Engineer: The target is an HPt domain-containing protein from Bacteroidota, possibly just one domain of it: MLTETLKKLFNRDLSKLKSEIEAYQKEENLWRIDHGIANPAGNLCLHLVGNLNTYIGAVLGGTDYIRNRELEFSLKDIPKQELINMIEATINVVSKTLDQVSQEQMDNEYPIMVLEEKTTTEFFLVHLSTHLAYHLGQINYHRRLLDK

The starting design is a 94-residue minibinder: MARKFTKKEKEEVLKALSSVLYVIKESKEPEELWEVLKKKAKELLKEFVEEKIEKLEKKEGSFEEKKNVLENLLDEYMDDILYNARQEAKEEVK

Folding the sequences together gives this model.
């Protein structure tokens, strides 16, 4: 079942995100901008948390999560442990929600338009997994270059 | 229903998306380059938004749905916008 595969991939990559955030030796470097980097790791982490809690948790899972996209990119100096707690909560929300998604729901149209076209829920969930991997890669490079 | 964005809706979108530029404020660039970078980033953001609005006006959907699409598109394009703005700013101050 594709839902089981996606659940494993989200769990894998969110666990990697947690490990990347944990690995910062200097907590302030999570928010460092240099070398033409658009967004530091801290804001990318907040963005992934907001993205997944919105599109999986709230839209598919019915949680009461309310996103504030502006704050995802404008907040600074959030404690590392708080980011870790957010990631852990996101892992649980994603896993719980995907346990409840049926094949019928996967085949149906995703409830809202997020991309430039309407998509199936299946396509959109695959998109979210690649989006997570994309930003995870950015965070890994941010840490390797700037956590000094 | 496909329709044109109102002037107020366009202003709301630009305001909401401008906040993503806070990261430029934390740049280590010299003050002269920083001011030019800020101007270039705002200009490129405006051009991006206007281009995407034009496409979205032709599609079905509410303003809130289209605003959400614009926000998602900016998330994907933000690196390019800021990189191009930085390159243009560096050329201008030379």

How does it sit?

Analyst: Every structure and outcome here is a computational prediction, with no assay behind it. The binder's third helix supplies most of the interface. Its V69 rests against the target loop from M113 to E116, E71 and D75 form salt bridges with target R69, and D79 hydrogen-bonds to target Q138. The end of the first helix and the following loop reach target E70, S74 and the stretch from R32 to N39.

Engineer: What happens with the binder replacements S27->E/E65->D/N68->E/M78->K?

Analyst: That variant is superior by the score and becomes the working design. In the loop, E27 gains a salt bridge to target R32. On the third helix, E68 keeps the hydrogen bond to target Y55 and adds a salt bridge to R69, while D65 sits more firmly against target M113. K78 retains methionine's contact with target F73 but not N39. The new charge pairs plausibly help, though no replacement can be credited alone.

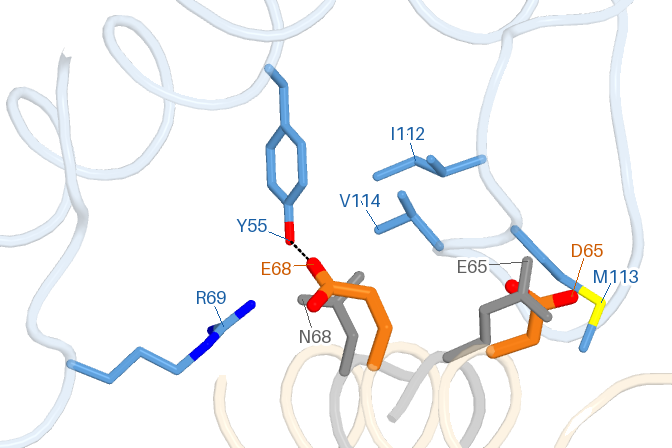
N68->E and E65->D near target Y55, R69, M113 and V114, with old side chains gray, new ones orange and target residues blue. These views use one predicted model apiece and draw its polar contacts as dashes; only those that persist from model to model count as bonds in the text.

Engineer: What about I24->L in the binder's loop?

Analyst: It is inferior by the score, so I24 stays. Isoleucine lies against target I33 and P40, whereas leucine finds no lasting contact. The two are equally large and both nonpolar, which suggests that shape matters here.

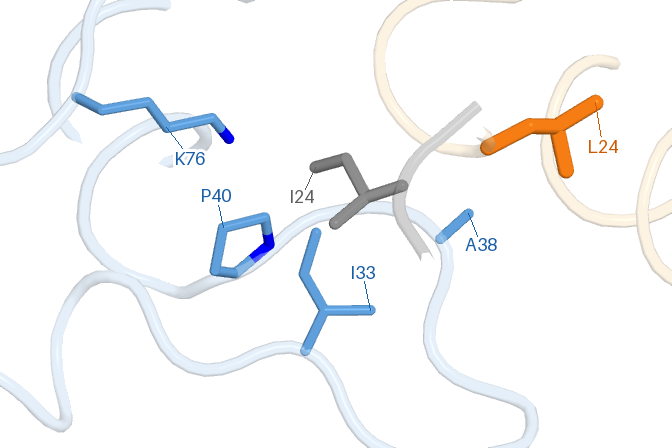
I24->L beside target I33, A38 and P40.

Engineer: And V20->S, on the first helix?

Analyst: By the score it is superior, and S20 joins the working design. Valine leans on target R69 and E70, while serine only grazes them and F73. Elsewhere, binder K78 comes against target N39. A polar side chain may suit this charged patch better than a nonpolar one.

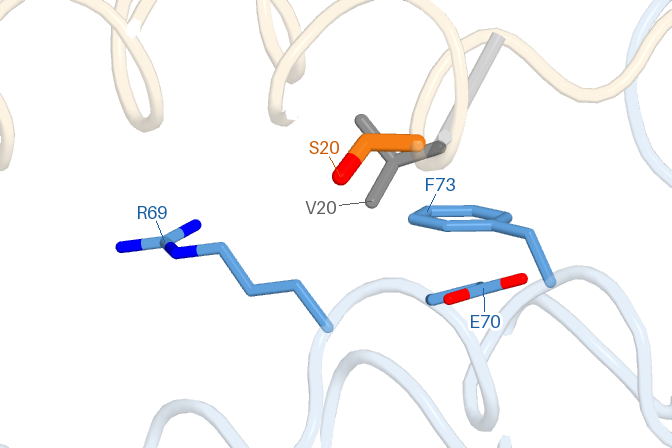
V20->S beside target R69, E70 and F73.

Engineer: How does K78->I fare on the third helix?

Analyst: It is far inferior by the score, and lysine stays. K78 lies along target N39 and hydrogen-bonds to it, which isoleucine's side chain cannot do. That loss may matter, but the variant cannot be placed reliably on the target, so its contacts are unknown.

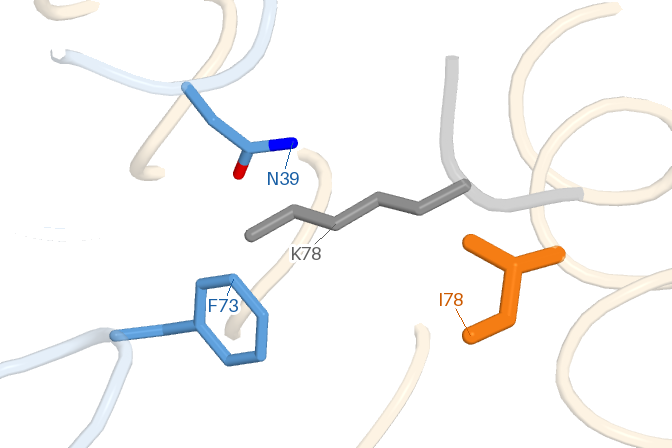
K78->I near target N39 and F73, with the variant laid onto the earlier design's pose.

Engineer: What does S20->N/E26->D/K59->E/D75->E do?

Analyst: This variant is far inferior by the score and is dropped. The shorter D26 loses contact with target I33 and the hydrogen bond to the G36 backbone, yet stays near the like charge of D34. E59 gives up lysine's bond to the backbone of target E116. E75 pairs with target R69 but no longer R67, and N20 remains as peripheral as serine. Any of those losses could contribute.

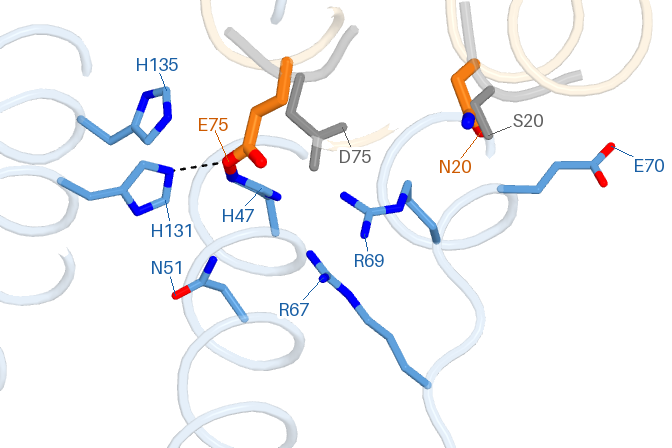
D75->E and S20->N among target H47, R67, R69 and E70.

Engineer: What about D79->T, further along the third helix?

Analyst: Threonine is inferior by the score. Aspartate hydrogen-bonds to target N39 and Q138, while threonine merely brushes A38. The carboxylate seems better placed to accept bonds from those amide-bearing residues, and it stays.

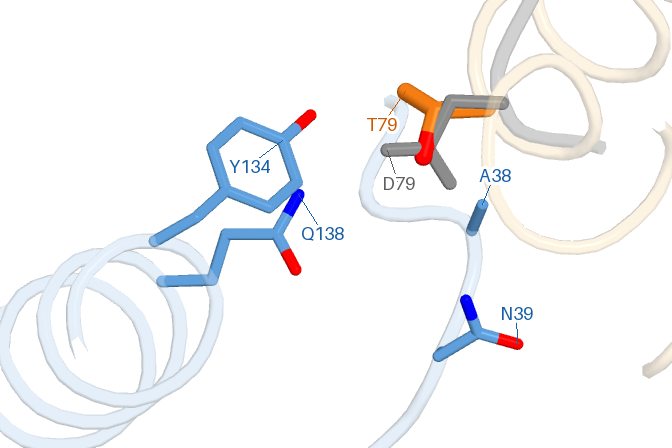
D79->T near target A38, N39 and Q138.

Engineer: And D79->H?

Analyst: That is also inferior by the score, so D79 remains. Histidine keeps the bond to target Q138 and settles against I37 and A38, but loses the bond to N39. The added contact apparently does not make up for it.

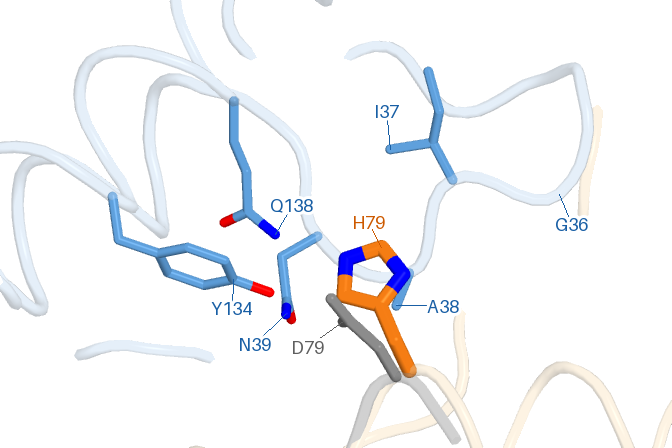
D79->H near target I37, A38, N39 and Q138.

Engineer: How does Y22->A/E27->K/K52->Q/D79->E compare?

Analyst: It comes out far inferior by the score and is set aside. The binder shifts on the target. Without its ring, loop position 22 leaves target F73 and S74 for I33 and a backbone hydrogen bond with A38. Reversing the charge at 27 removes the bridge to target R32, and E79 bonds to target Q138 but not N39. Position 52, on the second helix, has no stable contact either way. The effects cannot be separated.

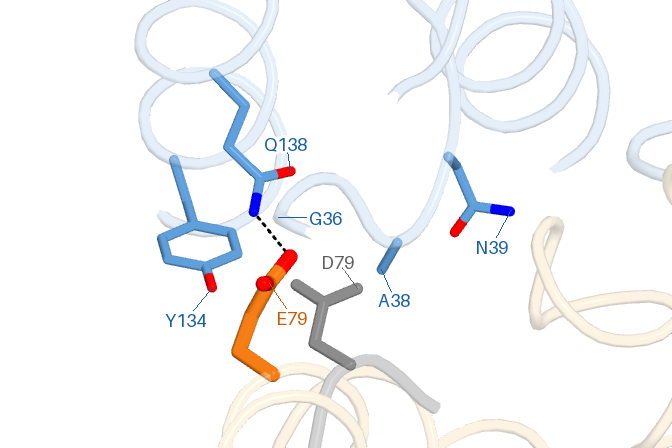
D79->E near target A38, N39 and Q138.

Engineer: What happens with D75->F in the third helix?

Analyst: By the score, phenylalanine is far inferior, and D75 stays. The ring touches target N39, L44, H47 and F73, but sacrifices aspartate's salt bridges to R67 and R69. Charge pairing appears to be worth more here than nonpolar bulk.

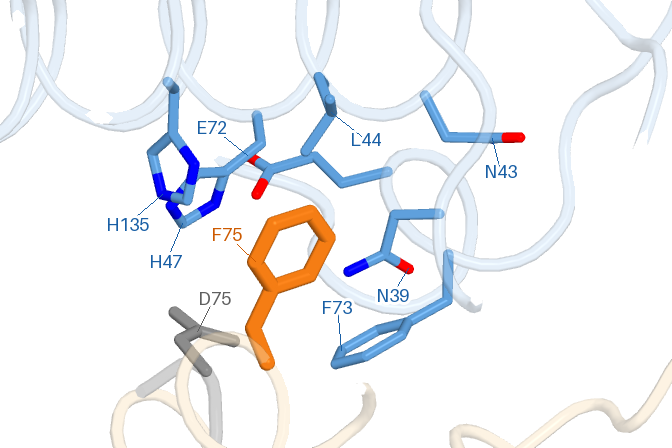
D75->F among target N39, L44, H47 and F73.

Engineer: And E27->L in the loop?

Analyst: It is inferior by the score and is not kept. Leucine cannot form the salt bridge to target R32 and only skims I33 and I37. Binder I24 also comes away from target I33 and P40, so the bridge may help hold the loop in place. New contacts elsewhere do not compensate.

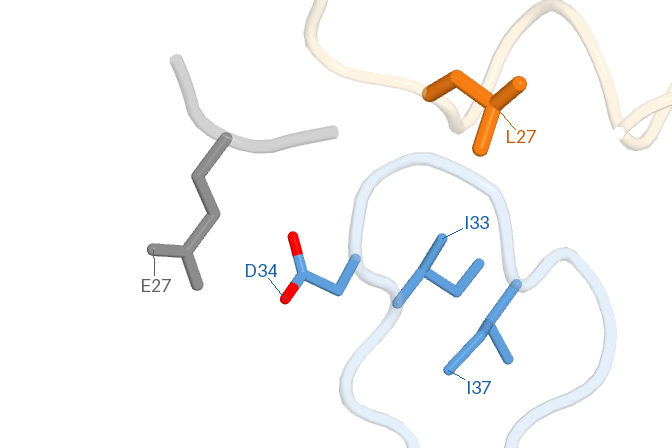
E27->L near target I33, D34 and I37, with the old binder laid onto the new pose.

Engineer: What about E26->L/D65->E/E68->N/E71->D?

Analyst: The combination is far inferior by the score, so the working design stands. L26 removes a like charge beside target D34 but forfeits the bond to the G36 backbone. N68 trades its hold on target Y55 for a bond to the M113 backbone, and E65 scarcely reaches that methionine. Both N68 and D71 lack the former salt bridges to target R69, a plausible cost that this variant does not isolate.

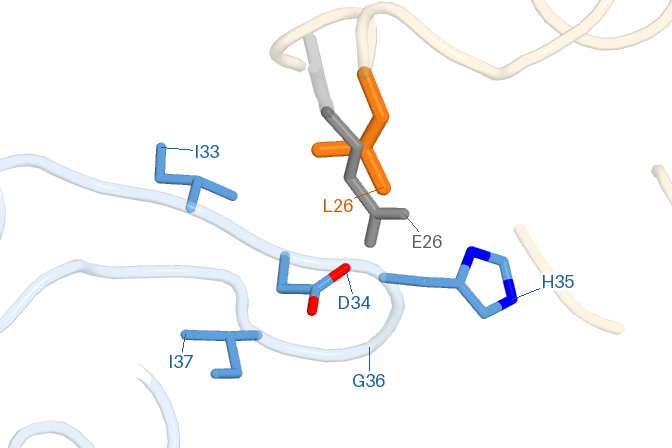
E26->L beside target I33, D34, H35 and G36.

Engineer: How does S20->P do?

Analyst: Proline is inferior by the score, and serine stays. Neither makes much contact, but with proline, binder Y22 loses target F73 and S74, and binder I24 loses target P40. Proline's constrained backbone may distort the helix end and displace the loop.

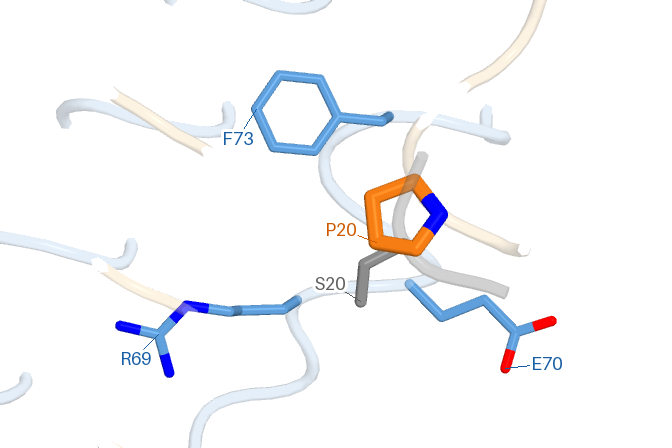
S20->P beside target R69, E70 and F73.

Engineer: What does I24->K do?

Analyst: Lysine is superior by the score and enters the working design. It preserves the contacts with target I33 and P40 and adds a hydrogen bond to the backbone of F73. Its flexible carbon chain probably supplies the fit that leucine misses, while its amino group reaches a backbone carbonyl.

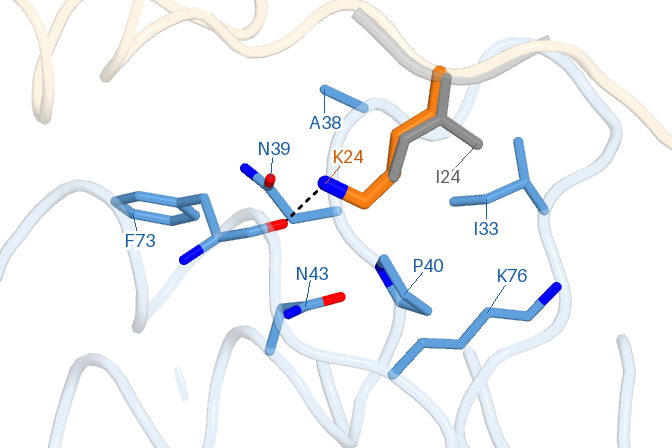
I24->K among target I33, P40 and F73.

Engineer: And R86->L, late in the third helix?

Analyst: That variant is inferior by the score, so R86 remains. Either residue only brushes target G36, so the local contacts do not explain the result. The bridge from binder E27 to target R32 disappears, though the connection is unclear.

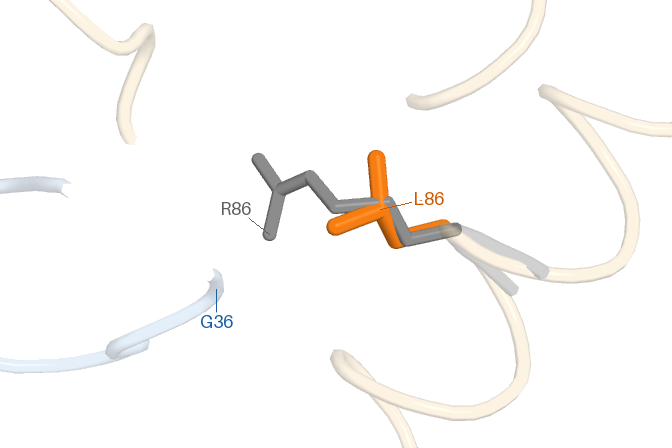
R86->L near target G36.

Engineer: What about E27->N/D65->A/E71->Q/N72->H?

Analyst: By the score it is far inferior, and none of it carries forward. N27 loses the bridge to target R32, and A65 hardly meets target M113. Q71 still lies against target R69, while H72 reaches target L115 as well as V114. Removing the acidic groups may be the cost, but no single replacement can be blamed.

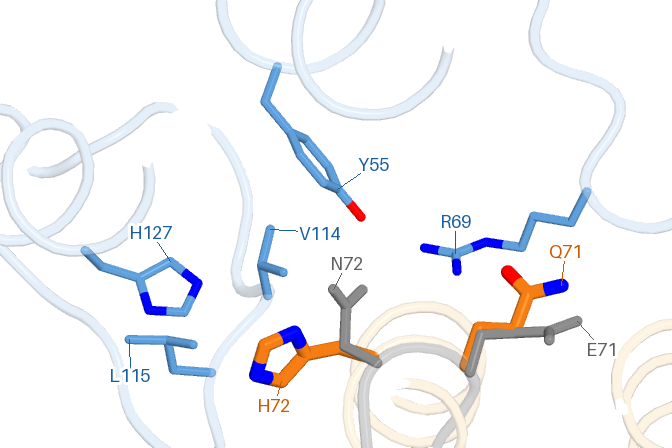
N72->H and E71->Q near target R69, V114 and L115.

Engineer: How does Y22->H/D65->V/D75->L/D79->H fare?

Analyst: It too is far inferior by the score and is discarded. H22 preserves tyrosine's contacts, but V65 leaves target M113, L75 touches target R69 without a salt bridge, and H79 meets target A38 instead of bonding to Q138. Binder E68 also loses target Y55. This fits the single replacements at 75 and 79, although the shares are unknown.

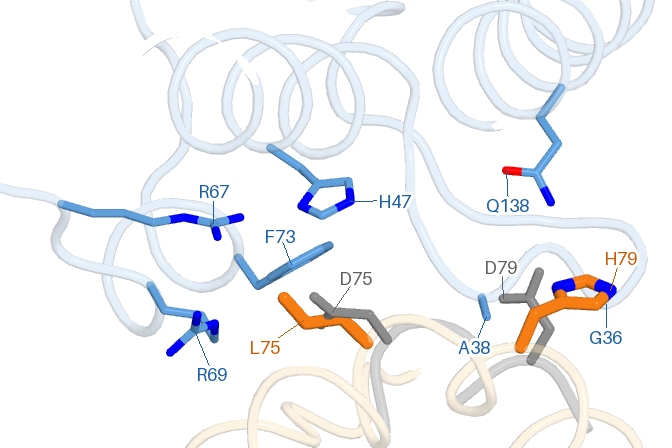
D75->L and D79->H among target A38, H47, R69, F73 and Q138.

Engineer: And S20->D?

Analyst: It is about level by the score, so serine stays. Aspartate rests against target R69 and F73, which serine only grazes, and binder E71 regains a salt bridge to that arginine. The closer contact brings no evident benefit.

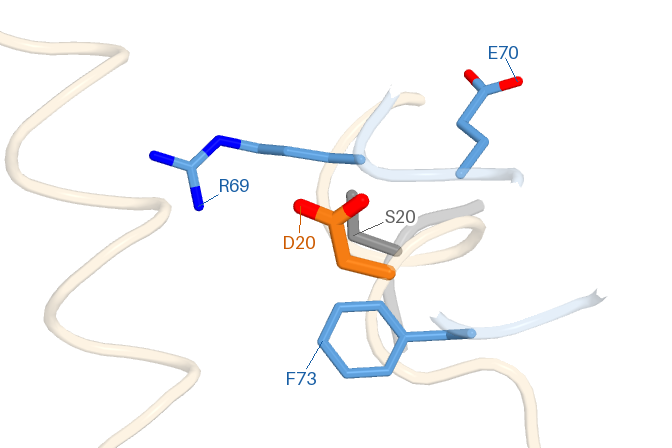
S20->D beside target R69, E70 and F73.

Engineer: Which design is best overall?

Analyst: The working design carrying V20->S/I24->K/S27->E/E65->D/N68->E/M78->K. It is far superior to the start by the score, and its interface is predicted with confidence. Its sequence is: MARKFTKKEKEEVLKALSSSLYVKKEEKEPEELWEVLKKKAKELLKEFVEEKIEKLEKKEGSFEDKKEVLENLLDEYKDDILYNARQEAKEEVK

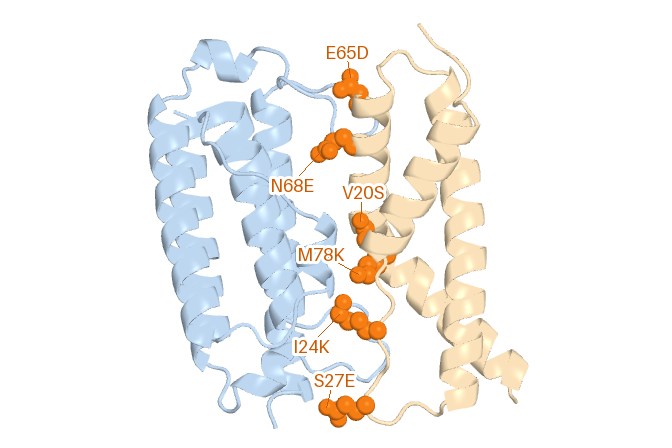
The whole final complex, with the target pale blue, the binder pale orange and side chains that differ from the start as orange spheres.

Engineer: So what does this target want from a binder?

Analyst: The predictions favor a helix with well-placed charged side chains. Binder D75 pairs with target R69, as does E68, though the evidence for E68 comes only from combined replacements. K78 and D79 supply hydrogen bonds to target N39 and Q138. Binder V69, never varied, covers the target loop from M113 to E116.

In the binder's loop, they favor glutamate at 27 for target R32, and lysine at 24 to lie along target I33 and P40 while reaching the F73 backbone. The ring of binder Y22 meets target F73 and S74, and serine or aspartate suits position 20.

They disfavor proline at 20, leucine at 24 or 86, threonine or histidine at 79, and nonpolar replacements at 27, 75 or 78. In these models, extra contact does not repay the loss of a well-placed salt bridge or hydrogen bond.